The starting design is a 91-residue minibinder that lays one face of its β-sheet against a TusA family sulfurtransferase from Motilimonas.

Target: MTHLDCQGMQCPMPLIKMRQWLAQAVSPAQLTLVLDDPGSKQDIPRYLNKHHIPYEIGETSANKLTLVISSQSVNQCL

Starting design: GEVTIRIKDATLLQEEDGYRLYRFRDSDGNIFNFVINIRTGRIVALNIRTERDEGPLRVIFIFEDGTTETYDVRYRAESPGHRHSHVFFFQ

In silico complex, binder last:
């Protein structure tokens, strides 16, 4: 389980960090990503939907959005 | 369209993990957030926030040593008349 706290980071920095994790993650893996930047709160779900990457919305408050993102690879790489 | 962004005129917002995030705002109020990889010195990502309905747009970055990087990007707003965010990744 990887936890990335991107509070205080502005777009597109959180998206860059998420993409780095996605490129390196070995399925099954999950990323917990915490956002407070309005741009990132829009851009990250849009990116995940466009690329068909599964995610669930976790804790949410007025300024904070938490996403739990699943590794895209299901190949297990055996 | 075309926009020229001098790095020295942009505001450094963040530096983390070998990247620097800058913001440039043009005279029309469009916002250009861009990220430089510190190790390579190259632009790796661009976020454009604009009320313009569509590109193309040529973006010319001028570095402090006078070198340039030029990127041709295309975007289209899903809801005309609103400010939209567009993200581009290079290399």
């Amino acid at each position: 389980m990887t936890h990335l706290d991107c509070q205080g980071m502005q777009c597109p920095m959180p998206l860059i960090k998420m993409r780095q994790w996605l490129a390196q993650a070995v399925s099954p893996a999950q990323l917990t990503l915490v956002l407070d930047d309005p741009g990132s709160k829009q851009d990250i779900p849009r990116y995940l939907n466009k690329h068909h990457i599964p995610y669930e919305i976790g804790e949410t408050s007025a300024n904070k959005l938490t996403l739990v993102i699943s590794s895209q690879s299901v190949n297990q790489c055996l | 369209g075309e926009v020229t962004i001098r790095i020295k005129d942009a505001t450094l917002l963040q530096e983390e993990d070998g990247y620097r995030l800058y913001r440039f705002r043009d005279s029309d109020g469009n916002i250009f957030n861009f990220v430089i990889n510190i190790r390579t010195g190259r632009i790796v990502a661009l976020n454009i926030r604009t009320e313009r309905d569509e590109g193309p747009l040529r973006v010319i970055f001028i570095f402090e040593d006078g070198t340039t990087e030029t990127y041709d990007v295309r975007y289209r707003a899903e809801s005309p008349g609103h400010r939209h965010s567009h993200v581009f990744f290079f290399q």

The site consists of a target loop running from G8 to P12, a helix carrying M13, L15, I16, K17, R19 and Q20, and another helix carrying D43 and R46. Binder Q14, R23 and N33 hydrogen-bond to the loop, while binder L21, V35 and N47 lie against the stretch from target Q10 to I16. At one side, binder E16 and D17 form salt bridges with target K17, and binder Y19 hydrogen-bonds to target Q20. At the other, binder S85, V87 and F89 reach target L15, R19, D43 and R46.

All structures here, and all verdicts on whether an edit strengthens, weakens or preserves binding, come from computation rather than measurement. Each variant is built on and compared with the incumbent, the best design up to that point.

## Variant 1

With L21E+R49F, predicted affinity falls sharply. The variant cannot be placed reliably on the target, so its contacts are unknown. Binder L21 rests against target Q10 and M13 in the starting design, whereas R49 has no lasting contact. Burying a charge beside methionine is a plausible cost, though the edits are not separated. The starting design remains the incumbent.

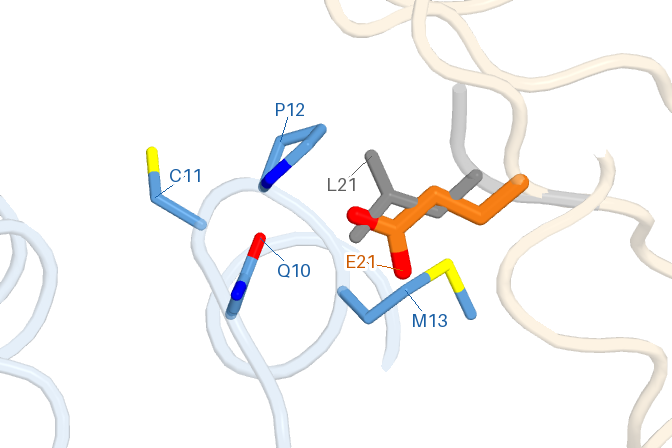
Binder edit L21E near target Q10, C11, P12 and M13, with the old side chain in gray, the new one in orange and target residues in blue. In every panel, a dashed line is a polar contact in that particular model; a bond that most other predictions lack is treated as absent in the text.

## Variant 2

L21N+H86F is expected to help. Binder N21 keeps leucine's contact with target M13 and adds hydrogen bonds to the backbone of Q10 and C11, a natural use for a small amide beside a loop. Binder L13 also gains contact with target Q10, and binder Q14 with target M13. Position 86 stays out of contact, so N21 is the likelier contributor. Both edits enter the incumbent.

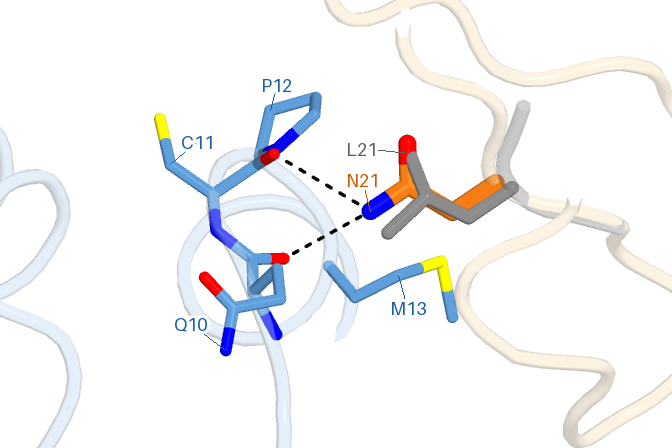
Binder edit L21N beside target Q10, C11, P12 and M13.

## Variant 3

Predicted affinity falls with N33R+R83F. Binder R33 hydrogen-bonds to the backbone of target C11 just as the asparagine does, and loop position 83 is away from the target with either side chain. The contacts do not explain the loss, and neither edit is kept.

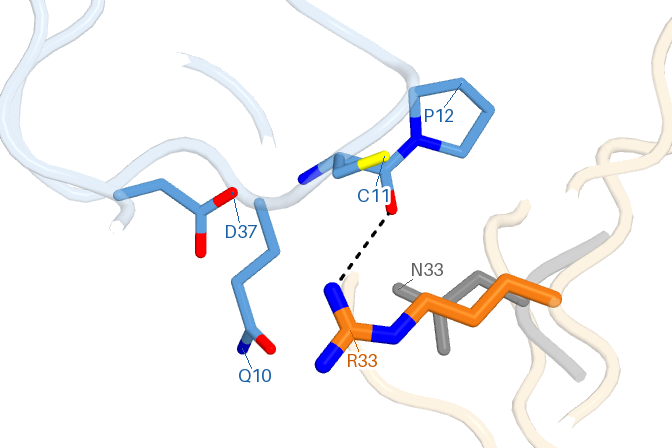
Binder edit N33R with target Q10, C11, P12 and D37.

## Variant 4

R23E+N33S is expected to hurt. Binder E23 loses arginine's hydrogen bond to target Q10. Binder S33 only grazes target C11 and P12, apparently too short to make asparagine's bond to the C11 backbone. Each edit removes a polar link to the loop, and either could account for the decline. The incumbent stands.

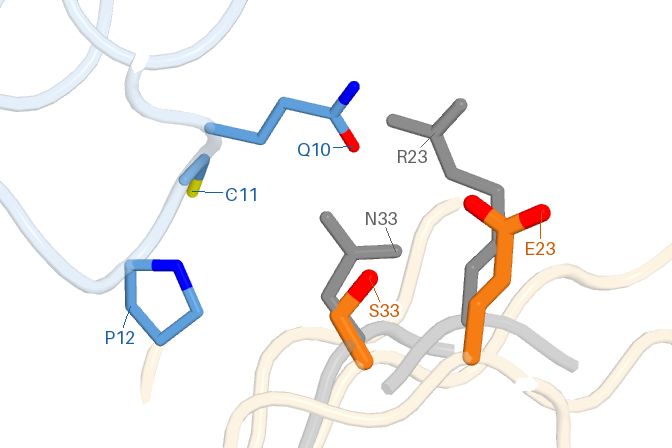
Binder edits N33S and R23E near target Q10, C11 and P12.

## Variant 5

For E16D+R83F, predicted affinity rises. Binder D16, though shorter than glutamate, still touches target M9 and pairs with K17, while F83 makes no contact. Binder N47 gains contact with target P12, and binder D17 gives up its salt bridge to target K17. These shifts offer no clear reason for the gain, but suggest that one acidic partner is enough for the lysine. This variant becomes the incumbent.

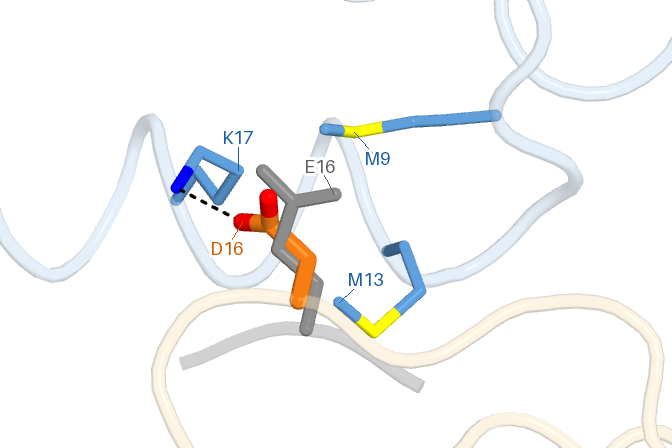
Binder edit E16D beside target M9, M13 and K17.

## Variant 6

N21H+R23W is expected to hurt badly. Binder H21 lies against target Q10 and M13 but lacks asparagine's backbone hydrogen bonds, and W23, like the arginine before it, only brushes target Q10. Binder Q14 loses its bond to target G8 and its contact with M13, and binder D16 leaves target M9. The rings may displace the neighboring strand from the loop, outweighing new contacts with target P12 and I16. Both edits are dropped.

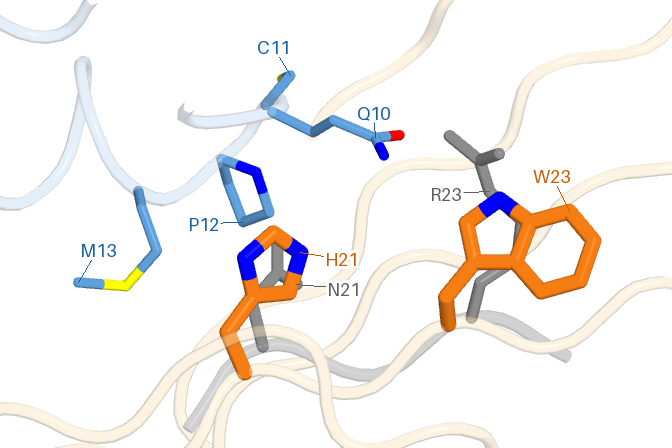
Binder edits N21H and R23W with target Q10, C11, P12 and M13.

## Variant 7

Predicted affinity falls steeply with L13I+V87Y. Binder position 13 touches target Q10 either way. Where binder V87 meets only target L15, tyrosine also reaches C11 and P12 and hydrogen-bonds to D43, and binder R49 gains a salt bridge to that aspartate. However, binder N33 loses its bond to target C11, and binder Q14 and D16 lose contact with target M13 and M9, respectively. The large ring may wedge the sheet away from the loop. The incumbent is unchanged.

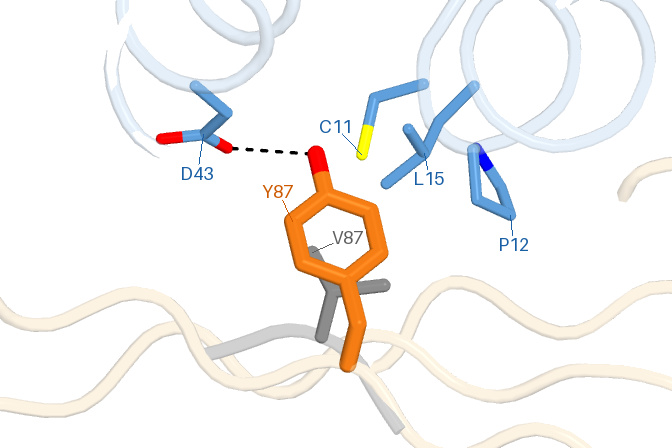
Binder edit V87Y among target C11, P12, L15 and D43.

## Variant 8

L12F+Y19H is expected to help. Binder position 12 is out of contact before and after. Binder H19 keeps tyrosine's contact with target M13 but gives up the hydrogen bond to Q20, which therefore seems dispensable. No new contact accounts for the improvement. Both edits are carried forward.

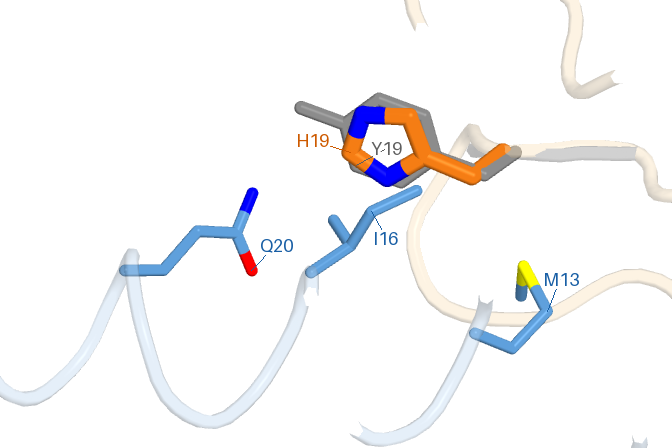
Binder edit Y19H near target M13, I16 and Q20.

## Variant 9

With L13I+N33R+G41N+V87T, predicted affinity rises. Binder R33 trades asparagine's bond to the target C11 backbone for one to Q10, and lies along C11. Binder T87 only skims target P12, L15 and D43, while binder R49 gains a salt bridge to D43. Binder I13 still touches target Q10, N41 is out of contact, and binder N47 leaves target P12.

L13I and N33R each appeared in an earlier losing variant, so their value may depend on context, and no single edit can take the credit. All four join the incumbent.

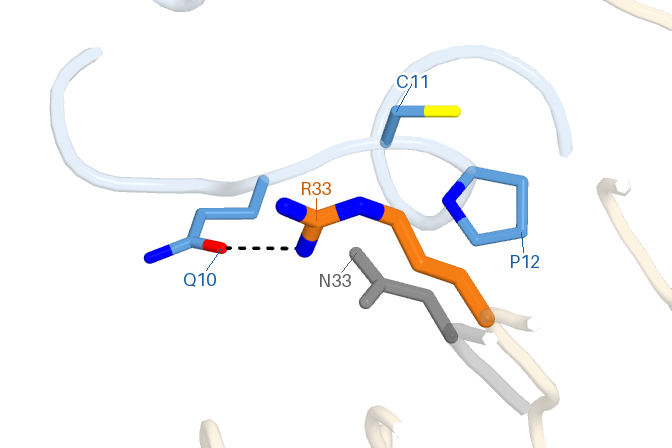
Binder edit N33R beside target Q10, C11 and P12.

## Variant 10

Q14E+V35A is expected to hurt severely. Binder V35 sits against target P12, M13 and I16, a nonpolar patch that alanine scarcely reaches. Binder E14 touches target M9 and M13 and keeps the bond to the Q10 backbone, but loses the one to G8. Binder N47 and T87 hydrogen-bond to target D43 as R49 releases it. Poorer nonpolar packing and a looser hold on the loop could both contribute. Neither edit is kept.

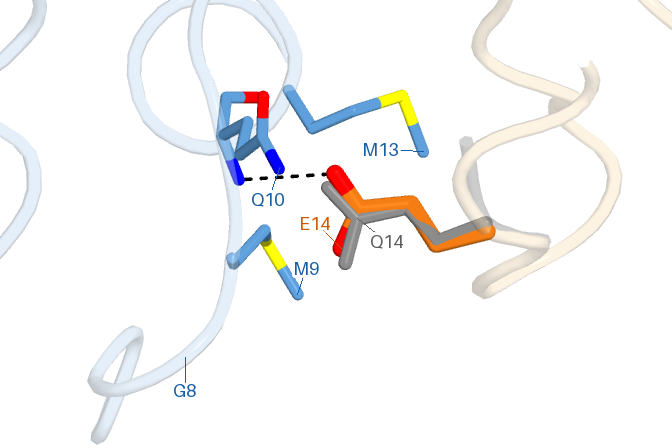
Binder edit Q14E with target G8, M9, Q10 and M13.

## Variant 11

Predicted affinity falls for Q14E+R23Q. Binder position 23 now has no lasting contact as either residue. Binder E14 again loses the bond to the target G8 backbone, probably because a carboxylate cannot donate a hydrogen bond as glutamine's amide does. Binder R33 shifts from target C11 toward Q10, and N47 again replaces R49 at target D43. The milder decline hints that V35A added to the previous variant's loss. The incumbent holds.

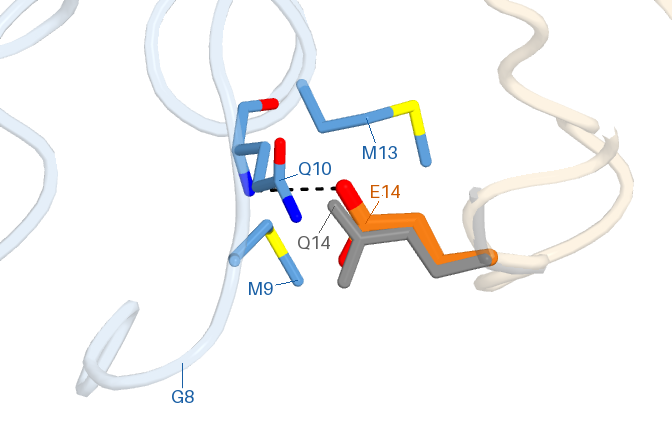
Binder edit Q14E next to target G8, M9, Q10 and M13.

## Variant 12

I13V+N21L leaves predicted affinity about level. Binder V13 touches target Q10 as isoleucine does. Binder L21 gives up the backbone hydrogen bonds but nestles against target Q10 and M13, and binder N47 regains target P12. Nonpolar contact may compensate for the lost bonds, which cautions against treating N21 as essential. The incumbent keeps I13 and N21.

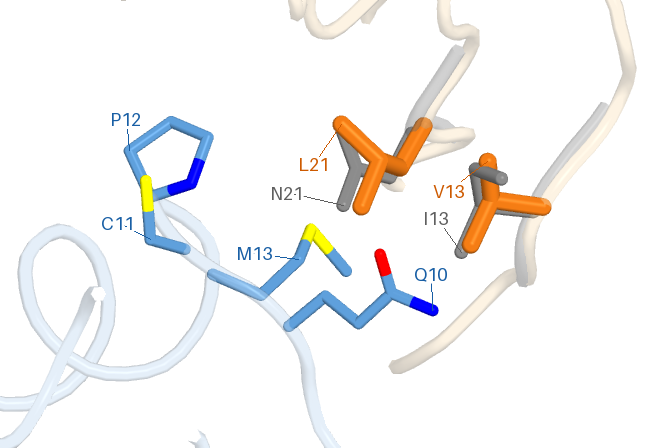
Binder edits N21L and I13V near target Q10, C11, P12 and M13.

## Variant 13

D16L+A45V+R49E+T87N is expected to hurt greatly. No dependable complex emerges, so only the old contacts offer clues. Binder D16 pairs with target K17, which leucine cannot do, and binder R49 pairs with target D43, which glutamate would repel. Binder A45, against target I16, and T87, near target L15, also grow larger. The blame cannot be divided, and all four edits are discarded.

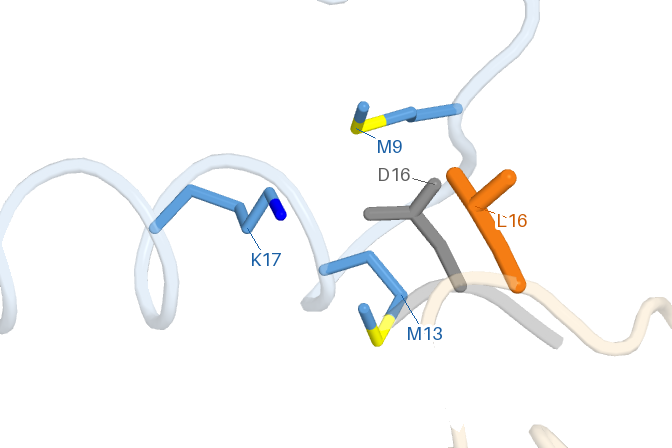
Binder edit D16L with target M9, M13 and K17.

## Variant 14

With R49M+F89M, predicted affinity falls. Binder M49 loses arginine's salt bridge to target D43, and binder S85 loses its hydrogen bond to the same residue. Binder M89 still reaches target L15 and R19, as phenylalanine does. New contacts appear at target P12 and I16, but apparently do not repay the loss of partners for D43 or of the aromatic ring. The incumbent stays.

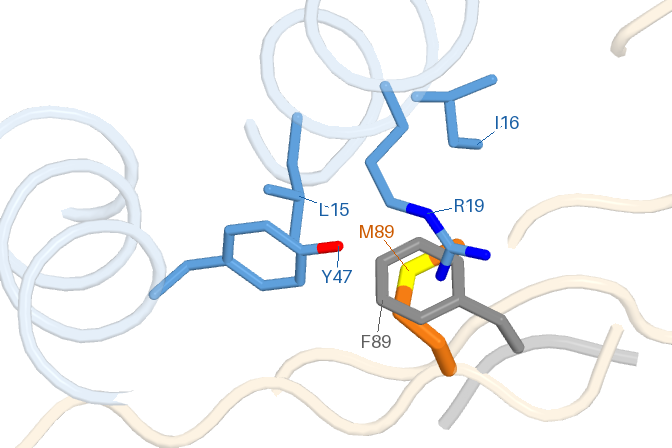
Binder edit F89M near target L15, I16, R19 and Y47.

## Variant 15

V35A+A45K is expected to hurt substantially. The modelled placement is too uncertain for contacts to be read. In the incumbent, binder V35 covers target P12, M13 and I16, and binder A45 also meets I16. Shrinking the valine and adding a long, charged lysine could each spoil this nonpolar center. Neither edit goes forward.

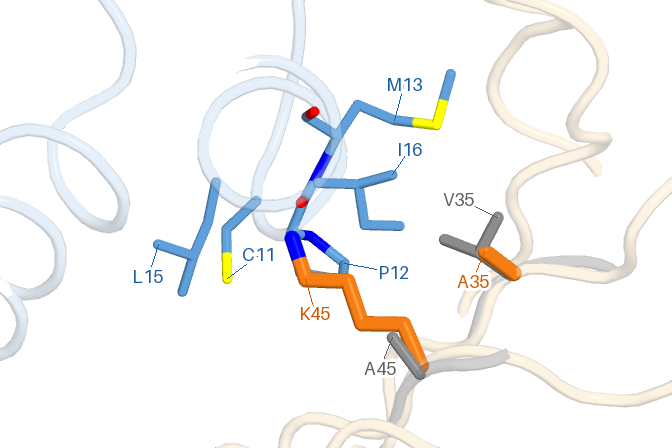
Binder edits V35A and A45K, overlaid on the incumbent's pose, with target C11, P12, M13, L15 and I16.

## Variant 16

Predicted affinity falls sharply with N21W+N47Y. Again the binder finds no trustworthy position. Binder N21 bonds to the backbone of target Q10 and C11, and binder N47 touches C11, so both sit close to the loop. Large aromatic rings probably lack room here, in line with the earlier variant carrying H21. Both asparagines are retained.

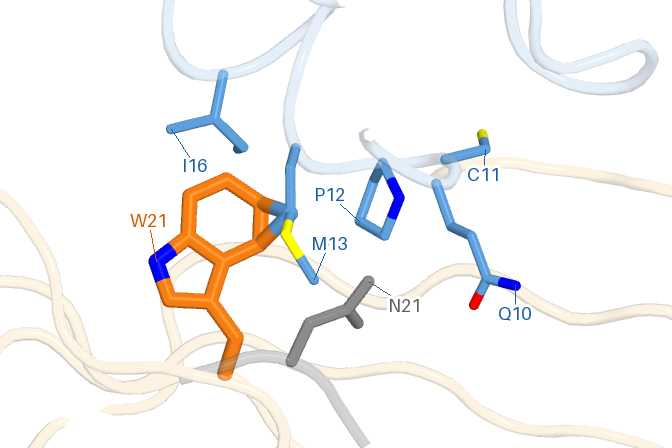
Binder edit N21W beside target Q10, C11, P12, M13 and I16.

## Variant 17

D16S+F89A is expected to hurt heavily. Binder S16 offers target K17 a hydrogen bond instead of a salt bridge and leaves M9, although binder D17 resumes pairing with the lysine. Binder A89 still touches target R19 but no longer covers L15, and binder R49 and S85 both release target D43. Despite added contact with target I16, both flanks of the interface appear weakened. The edits are dropped.

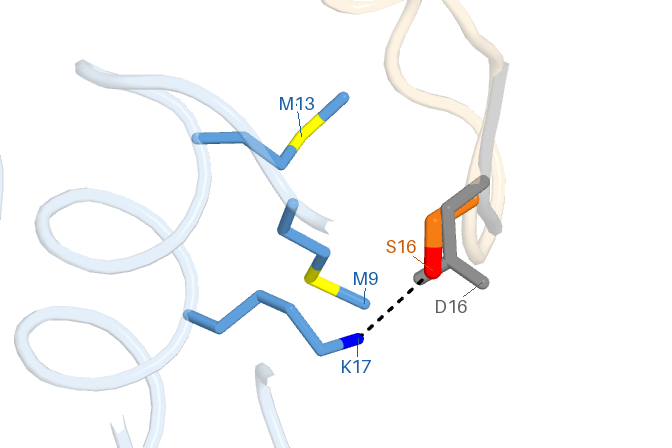
Binder edit D16S near target M9, M13 and K17.

## Variant 18

For N47D+Q91F, predicted affinity falls a long way. Binder N47 touches target C11, whereas D47 places a negative charge close to target D43. Position 91, at the binder's end, is out of contact before and after. Repulsion between the aspartates is the likeliest explanation, though the edit is not tested alone. The incumbent remains.

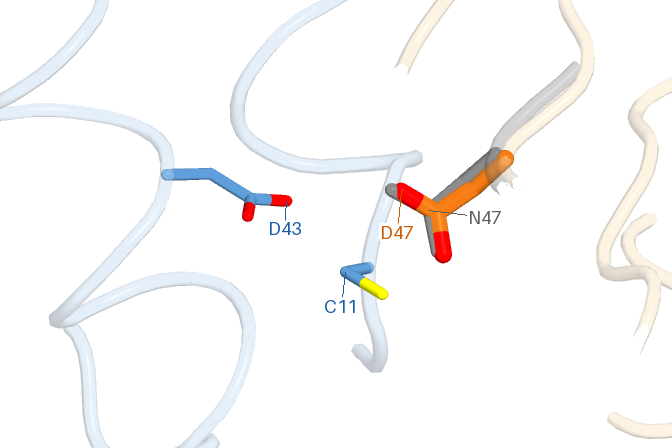
Binder edit N47D with target C11 and D43.

## The resulting design

The best design is variant 9, carrying L12F+L13I+E16D+Y19H+L21N+N33R+G41N+R83F+H86F+V87T. Its interface is modelled with confidence, and its predicted affinity is far above that of the starting design.

Final design: GEVTIRIKDATFIQEDDGHRNYRFRDSDGNIFRFVINIRTNRIVALNIRTERDEGPLRVIFIFEDGTTETYDVRYRAESPGHFHSFTFFFQ

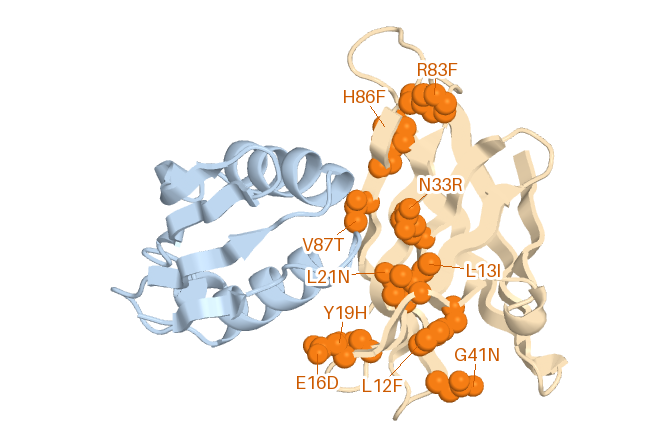
The whole final complex, with the target in pale blue, the binder in pale orange and side chains that differ from the start as orange spheres.

## What the target wants

Along the target's G8–P12 loop, the predictions favor a close fit with hydrogen bonds to the backbone. Binder position 14 does best as glutamine, and position 21 as a compact, uncharged residue, either asparagine or leucine. Position 33 needs enough reach to bond with the loop, with the choice of arginine or asparagine apparently depending on context.

Over target P12, M13 and I16, they favor valine at binder position 35 and a small nonpolar residue at 45, with H19 alongside M13. Target L15 and R19 suit a large hydrophobic residue such as binder F89. The charged flanks favor complementary partners: binder D16 for target K17, and binder R49 and S85 for target D43, with a neutral residue at binder position 47.

The predictions disfavor acids at binder positions 14, 21, 47 and 49, bulky rings at 21, 47 and 87, lysine at 45, and alanine at 35 or 89. Because every variant combines edits, these preferences are inferences, and the retained edits at 12, 41, 83 and 86 have no target contact to explain any benefit.